A lysine near the end of a helix is the landmark of this site, with a tyrosine one turn away and a binder's loops gathered around it. The target is a LysR-family transcriptional regulator from Bacillota, possibly just one domain of it, and the binder is a nanobody. Every structure and binding effect described here is computed, and none comes from a measurement.

The target sequence: MNLDYLKSFYVTVKCNSISKAAKQLHLTQPGLSMQIQNLEDEVGAKLLIRSNKGVELTEEGKIVFEHATTMLSIQKNIKRSIKDLEKSKKTLSIVACKSLGEYVLPCSLYTFKEIYTDVGVK

The starting nanobody: QVQLQESGGGLVQAGGSLRLSCAASGSVTSLDLVTWYRQAPGKQREWVATMNEGGREYYASSVEGRFTLSRDNAKNTVYLQMNSLKPEDTAVYYCNLYYDDDDYWGQGTQVTVSS

Predicted starting complex, target first:
Amino acid sequence: MNLDYLKSFYVTVKCNSISKAAKQLHLTQPGLSMQIQNLEDEVGAKLLIRSNKGVELTEEGKIVFEHATTMLSIQKNIKRSIKDLEKSKKTLSIVACKSLGEYVLPCSLYTFKEIYTDVGVK
Amino acid sequence: QVQLQESGGGLVQAGGSLRLSCAASGSVTSLDLVTWYRQAPGKQREWVATMNEGGREYYASSVEGRFTLSRDNAKNTVYLQMNSLKPEDTAVYYCNLYYDDDDYWGQGTQVTVSS
Repeated sequence: MNLDYLKSFYVTVKCNSISKAAKQLHLTQPGLSMQIQNLEDEVGAKLLIRSNKGVELTEEGKIVFEHATTMLSIQKNIKRSIKDLEKSKKTLSIVACKSLGEYVLPCSLYTFKEIYTDVGVK
Repeated sequence: QVQLQESGGGLVQAGGSLRLSCAASGSVTSLDLVTWYRQAPGKQREWVATMNEGGREYYASSVEGRFTLSRDNAKNTVYLQMNSLKPEDTAVYYCNLYYDDDDYWGQGTQVTVSS
């Protein structure tokens, strides 16, 4: 399942409008429609129907939408967790370096041990 | 910063009704894409219902006809009216707001349906 196409589908349902969704995704309307078509081809079914009231989900579209919110949230959480991990490593390294320059060694040794927990000291 | 607060959970007999509330506060101007999930002990979190930006409502087949979404824009609150409750509806109910390309979650509210 292509997650970029899944997001295009999700945002289109969210906006209730292909034109609004294309603008939000920085795509042309034909480009967004092609991404949705590619998702439909992969699934083997129509997922969206355009109407005068915006877009409608088919029954297959409801199934895809049901799981899309979870899949996209997981993807975003993975990226966010990796970023947060890198921030924590940088922050701990800076604090440890400052502590070593300003305080007695026993305190710095405990801080040093905590910073190097990723090397299996725990 | 956007914050969500669920409320309205509790203990109810089968066949009874509850109304859950999801109130948003902080830097939010609308509750256009709000989703309710639920998670029973030892089970995966499952989708319950969604209201999209245009006000269109979608429901999981297990709750369709029994649960109804509504919103009060003046209070920045979305409601989940749960009727004809069954013991299998017992779970922690979470609301999710998709806003400005981010997902925001409440802490959840316990719903317990006794037989």

Numbering runs straight along each chain, with no antibody scheme. The landmark is the target's K14, and the tyrosine is its Y10. Nearby, the target offers a short strand from V55 to L57 and a helix carrying F65, T69, L72, K76 and R80. At the start, the nanobody's CDR1 lies against Y10 and K14, CDR2 runs from K14 over to the strand, and CDR3 reaches Y10 and K14 as well as the positively charged K7, K76 and R80.

We begin in CDR2 with Y58G. With this mutation, predicted binding is compromised. The binder's Y58 rests against the target's L57, and with glycine there the complex no longer settles into a reliable arrangement. Glycine removes the side chain and loosens the backbone, and either could matter. The starting design stays.

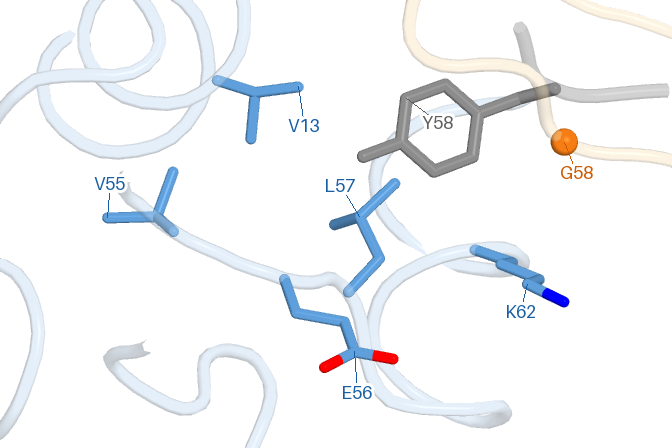
Y58G near the target's V13, V55, E56, L57 and K62, with the old side chain in gray, the new one in orange and target residues in blue. Throughout, dashed lines are the polar contacts of just the one model drawn; the text goes by what most predictions agree on, which may be fewer bonds.

Next comes Y58S. Honestly, this mutant looks like a step backward in predicted binding. The contact with the target's L57 again gives way to an uncertain docking. Serine has a hydroxyl and is less flexible than glycine, so the likelier problem is the missing ring. We keep Y58.

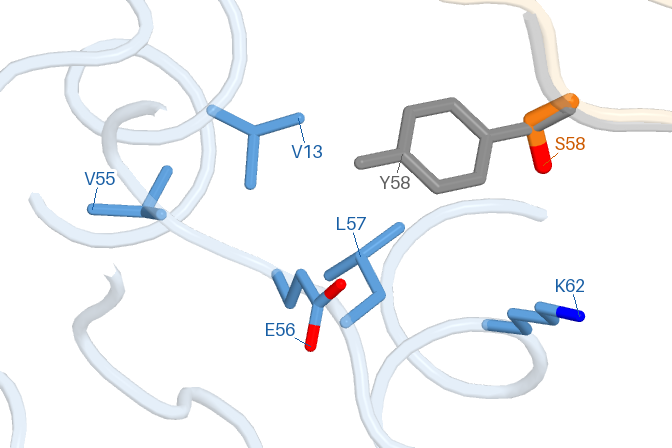
Y58S laid onto the earlier design's pose, near the target's V13, V55, E56, L57 and K62.

In CDR1, L33D leaves the nanobody a stronger predicted binder. The leucine lies against the target's Y10 and K14. Aspartate gives up Y10 but stays against K14 and forms a salt bridge with it. Elsewhere, the binder's T35 gains a hydrogen bond to K14, its N52 meets the target's N16, and its E53 pairs with the target's K20. A negative charge beside a lysine is a plausible benefit, though the neighboring changes may share the credit. This becomes the best design so far.

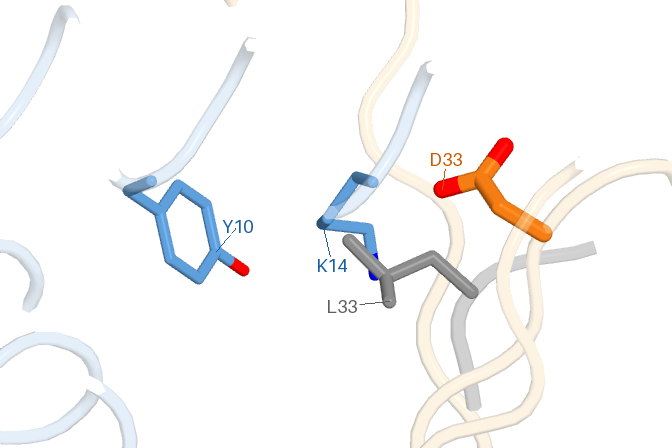
L33D beside the target's Y10 and K14.

On that background we try Y58L. As a result, predicted affinity decreases sharply. Here the binder's tyrosine both touches the target's L57 and hydrogen bonds to its backbone, while the leucine version has no dependable placement on the target. Being hydrophobic is apparently not enough, and the spot may need the reach and flat face of an aromatic ring. The mutation is dropped.

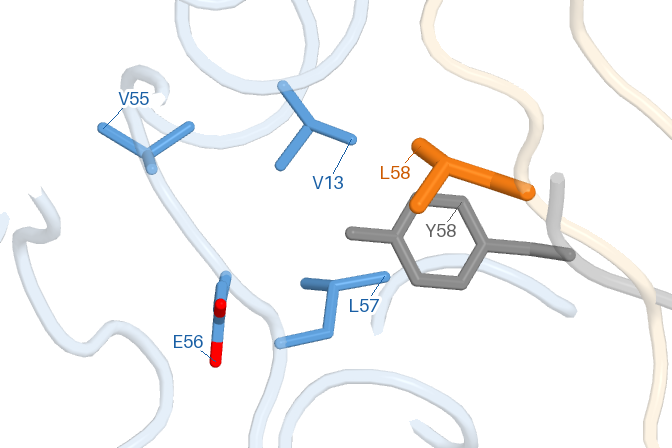
Y58L near the target's V13, V55, E56 and L57.

Over in CDR3, the flag on D103F reads: predicted affinity gain. The aspartate makes a salt bridge with the target's K76, whereas phenylalanine settles against the target's Y10, T69, L72 and S73. The ring probably helps by covering a partly nonpolar patch, and the binder's D101 and D102 now take care of K76 and R80, respectively.

There is some reshuffling too. The binder's D33 swaps its salt bridge with K14 for a backbone hydrogen bond, and its W47 and R56 lose touch with the target's K62 and V55. The best design so far now carries L33D and D103F.

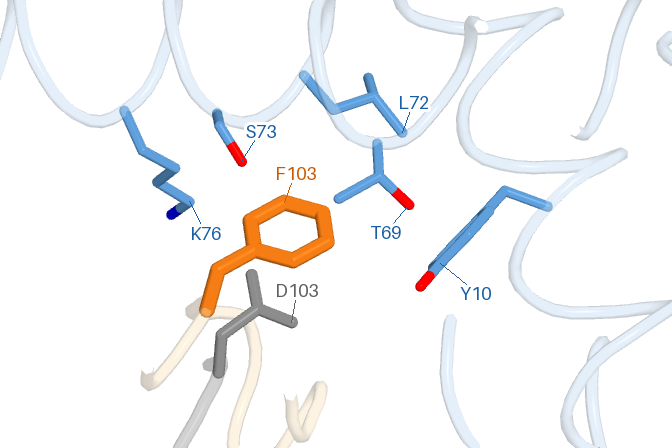
D103F among the target's Y10, T69, L72, S73 and K76.

If we make E57P in CDR2, binding is predicted to suffer. Neither glutamate nor proline holds a lasting contact with the target, so any effect is presumably indirect. Next door, the binder's Y58 moves its hydrogen bond from the backbone of the target's L57 to that of V55, and the binder's W47 regains the target's K62. Proline's stiff backbone may nudge the loop, but these shifts don't clearly explain the loss. E57 stays.

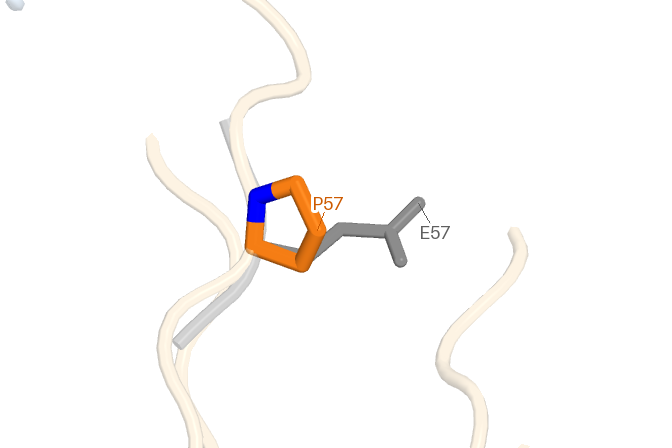
E57P, with no target residue close enough to be drawn.

The next design combines E53R in CDR2 with D101Y in CDR3. Honestly, the modelled double mutant looks like a big step backward. The binder's E53 makes a backbone-to-backbone hydrogen bond with the target's K14 and touches C15. Its D101 forms salt bridges with the target's K7 and K76, plus a backbone hydrogen bond to K76. With both replaced, no trustworthy complex emerges. Each mutation removes a negative charge facing a lysine-rich surface, and this design alone cannot tell us which matters. Neither is kept.

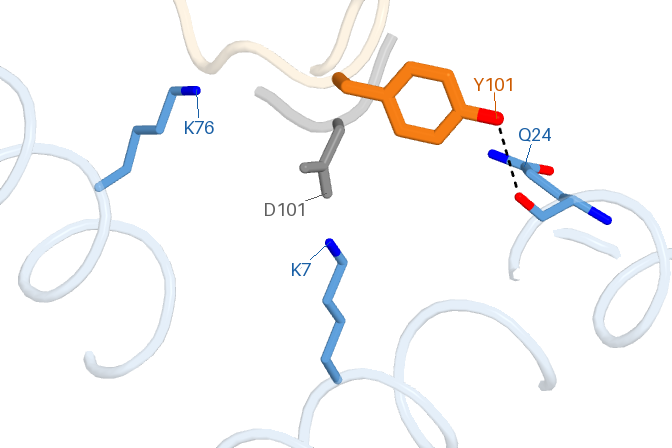
D101Y in the double mutant, with the target's K7, Q24 and K76 drawn.

E53R on its own leaves the nanobody about as good a predicted binder as the best design so far. Arginine preserves the backbone hydrogen bond with the target's K14, lies along K14 and C15, and adds a hydrogen bond to Q24. The binder's R56 meanwhile leaves the target's E56, salt bridge included, for V55. Position 53 seems to work largely through its backbone, which would explain why it tolerates a charge reversal. That points to D101Y as the main trouble in the pair. With nothing gained, we keep E53.

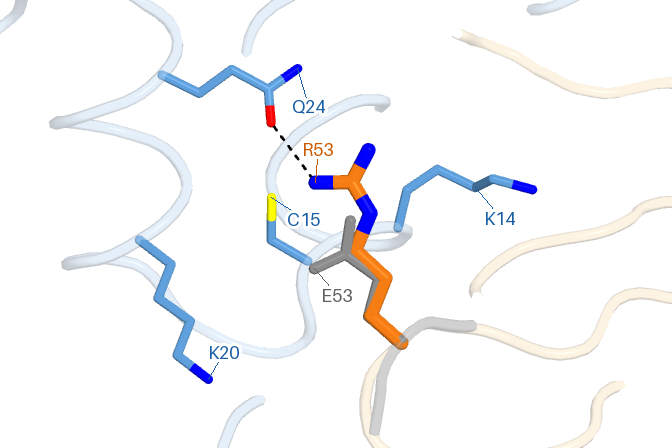
E53R near the target's K14, C15, K20 and Q24.

Now we pair T35Q in CDR1 with T50L in CDR2. As a result, predicted affinity roughly holds. The binder's T35 hydrogen bonds to the target's K14, while the longer glutamine bonds to Y10 and T69 and touches F65. Leucine at 50 keeps threonine's contact with the target's F65 and adds K14, and the binder's D33 recovers its salt bridge with K14. A busier interface is not automatically a better one, and the mutations could also be offsetting each other. Neither is carried forward.

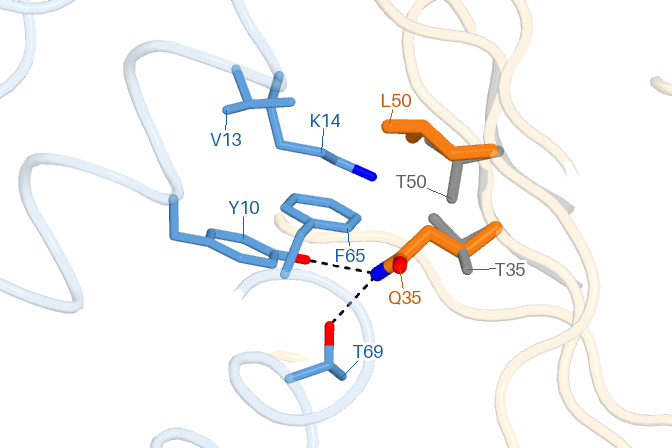
T35Q and T50L near the target's Y10, V13, K14, F65 and T69.

The flag on T35I reads: predicted affinity loss. Isoleucine nestles against the target's Y10 and F65 but cannot make threonine's hydrogen bond to K14. Both threonine and glutamine find polar partners here, so a purely nonpolar side chain may suit this spot less well, at least on this background. T35 stays.

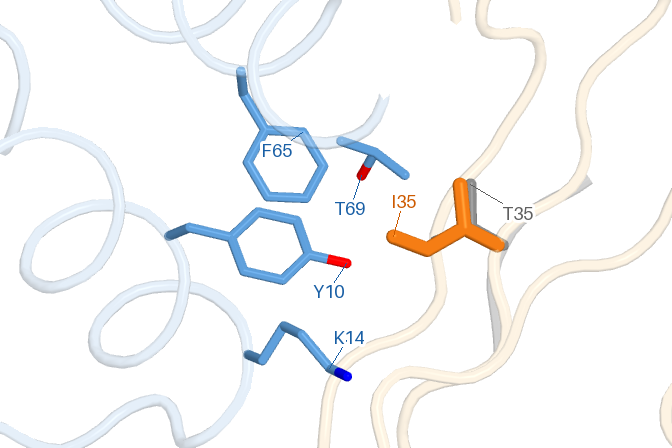
T35I near the target's Y10, K14, F65 and T69.

If we make D101I, predicted binding is badly compromised. The binder's aspartate bridges the target's K7 and K76 and makes a backbone hydrogen bond to K76, whereas isoleucine only grazes them. Lysines have hydrocarbon stems that a nonpolar residue can lean on, but here their charged tips appear to be what counts. This fits the suspicion about D101Y, and we keep the aspartate.

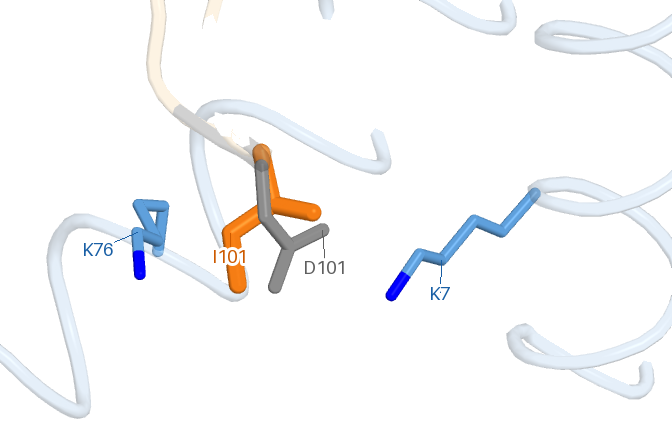
D101I beside the target's K7 and K76.

Next, D33L restores the original CDR1 leucine while Y58F removes a hydroxyl in CDR2. Honestly, this mutant looks like an improvement in predicted binding. The binder's D33 touches the target's K14 and makes a backbone hydrogen bond to it, while leucine lies against Y10, K14 and F65. Phenylalanine at 58 loses the hydrogen bond to the target's L57 backbone but keeps the side-chain contact and adds V13.

Around them, the binder's D32 meets K14, its Y37 bonds to the backbone of the target's E66, and its W47 touches K62. The binder's T35, N52 and R56 let go of K14, N16 and E56, respectively. Better nonpolar packing is a reasonable reading, but we cannot credit either mutation alone. The earlier advantage of D33 may have depended on its surroundings, since its salt bridge disappears once F103 arrives. This is the new best design so far.

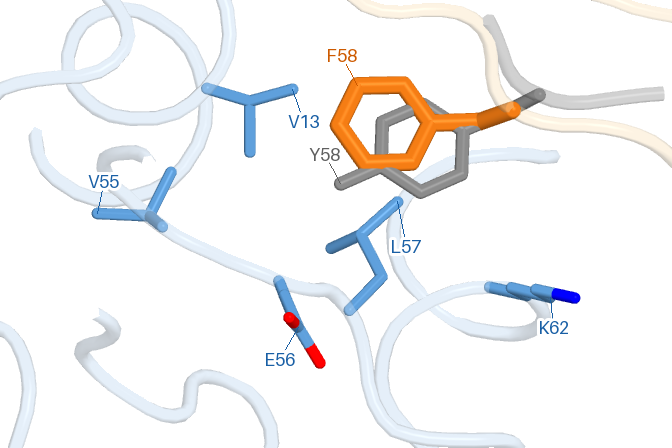
Y58F in the double mutant, near the target's V13, V55, E56, L57 and K62.

In CDR2, G55A leaves the nanobody a roughly equal predicted binder. Neither residue stays in contact with the target. The binder's N52 regains the target's N16, while its F58 and N96 slip off the target's V13 and T69. There seems to be room for a methyl group but no reward for it, so G55 remains.

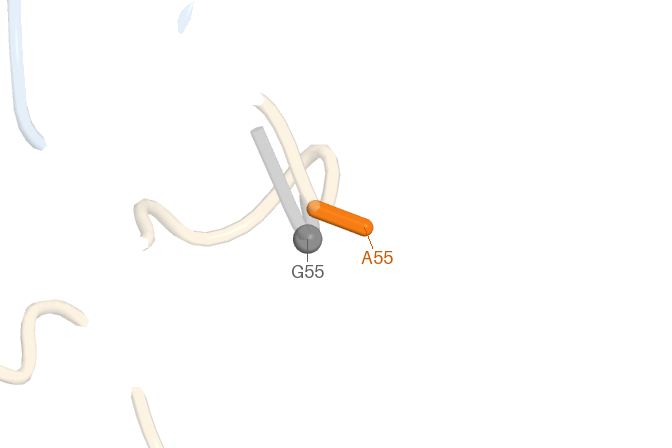
G55A, with no target residue near enough to be shown.

Then we combine F58W with F103N. As a result, predicted affinity decreases. Tryptophan touches the same target residues as the binder's F58, namely V13 and L57. Asparagine at 103 hydrogen bonds to the target's Y10 and S73 but abandons the ring's packing across Y10, T69, L72 and S73. Uncovering that patch is the likelier cause, in line with D103F, although a cost from the bulkier tryptophan cannot be excluded. Both phenylalanines stay.

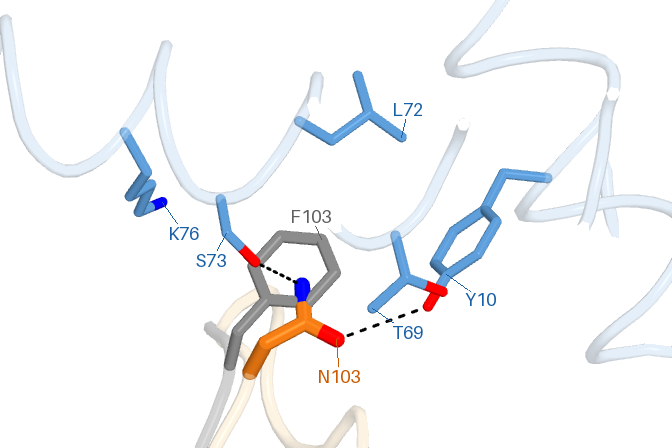
F103N in the double mutant, among the target's Y10, T69, L72, S73 and K76.

We return to E57P, now with L33 and F58 in place. The flag reads: little or no change in predicted affinity. Again, neither residue at the binder's position 57 has a steady partner on the target. Proline may be easier to accommodate now that position 58 has no hydroxyl bond to disturb, but that is only a guess. The same mutation can fare differently on different backgrounds. We keep E57.

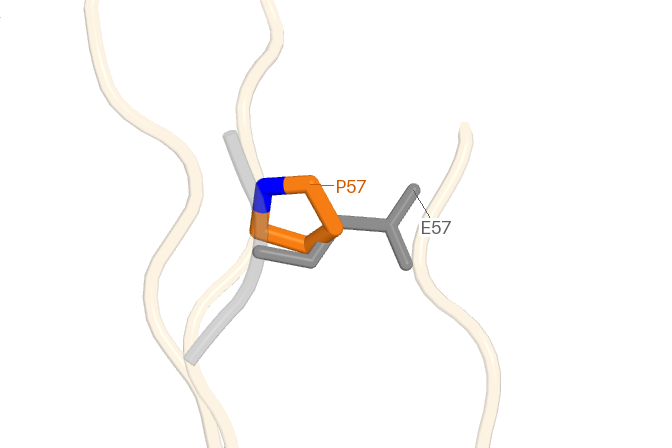
E57P on the newer background, with no target residue within drawing range.

If we make Y98V in CDR3, binding is expected to be severely compromised. The binder's tyrosine rests against the target's Y10 and K14, and the shorter valine reaches only K14. The binder's D32 also loses K14, and its Y37 loses its hydrogen bonds to the target's T69 and E66 backbone. A new salt bridge from the binder's D102 to K76 does not make up for this. The ring probably helps seat the surrounding interface, so Y98 is retained.

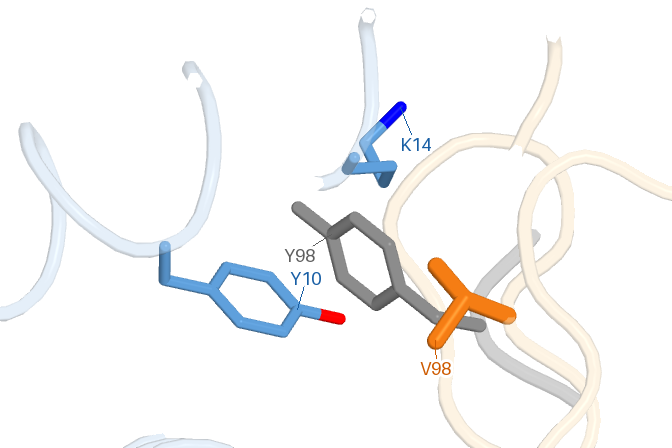
Y98V beside the target's Y10 and K14, with the old binder laid onto the new pose.

Back at position 101, we try D101Q. Honestly, the mutant looks like a step backward in predicted binding. Glutamine scarcely reaches the target's K7 and K76, and aspartate's salt bridges and backbone hydrogen bond are gone. The binder's N52 and R56 pick up the target's N16, while its N96 loses T69. Polarity without charge appears insufficient, and the aspartate stays.

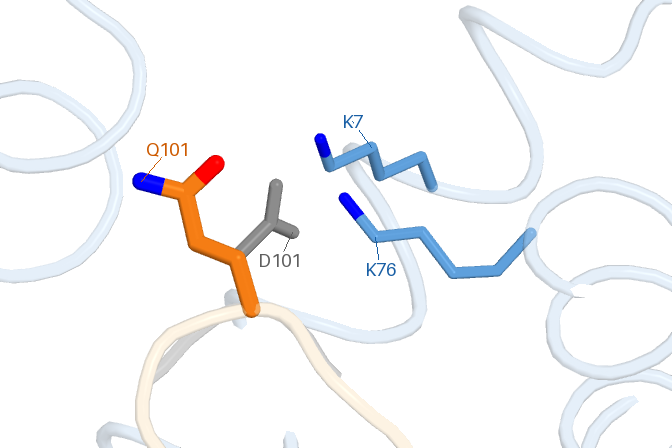
D101Q beside the target's K7 and K76.

The overall best is the design that brings in D33L and Y58F on top of D103F. Because position 33 ends where it began, it differs from the start only by Y58F and D103F. It is predicted to bind far better than the starting nanobody, with a confidently modelled interface.

Its sequence: QVQLQESGGGLVQAGGSLRLSCAASGSVTSLDLVTWYRQAPGKQREWVATMNEGGREFYASSVEGRFTLSRDNAKNTVYLQMNSLKPEDTAVYYCNLYYDDDFYWGQGTQVTVSS

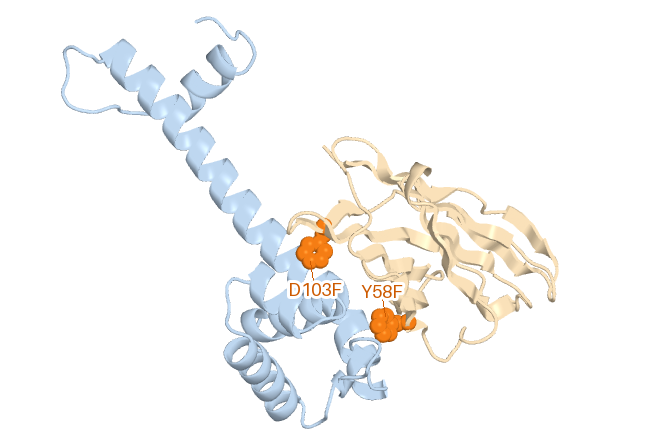
The whole final complex, with the target in pale blue, the binder in pale orange and the side chains that differ from the start as orange spheres.

So what does this target want? The predictions favor aromatic rings in specific places: the binder's Y98 against the target's Y10 and K14, F103 over Y10, T69, L72 and S73, and F58 against V13 and L57. They also favor a negative charge at the binder's position 101, facing the target's K7 and K76, with D102 alongside for R80. In the best design, the binder's L33 covers Y10, K14 and F65, its N52 and E53 bond to the target's backbone at V13 and K14, and its framework residues Y37 and W47 hold the helix around E66.

The predictions argue against small or aliphatic residues at the binder's position 58, valine at 98, neutral replacements for D101 and, less firmly, a polar residue at 103 or isoleucine at 35. Arginine at 53 and alanine at 55 are tolerated without benefit, and proline at 57 is neutral at best. Above all, they favor rings on the target's nonpolar patches and an aspartate between its K7 and K76.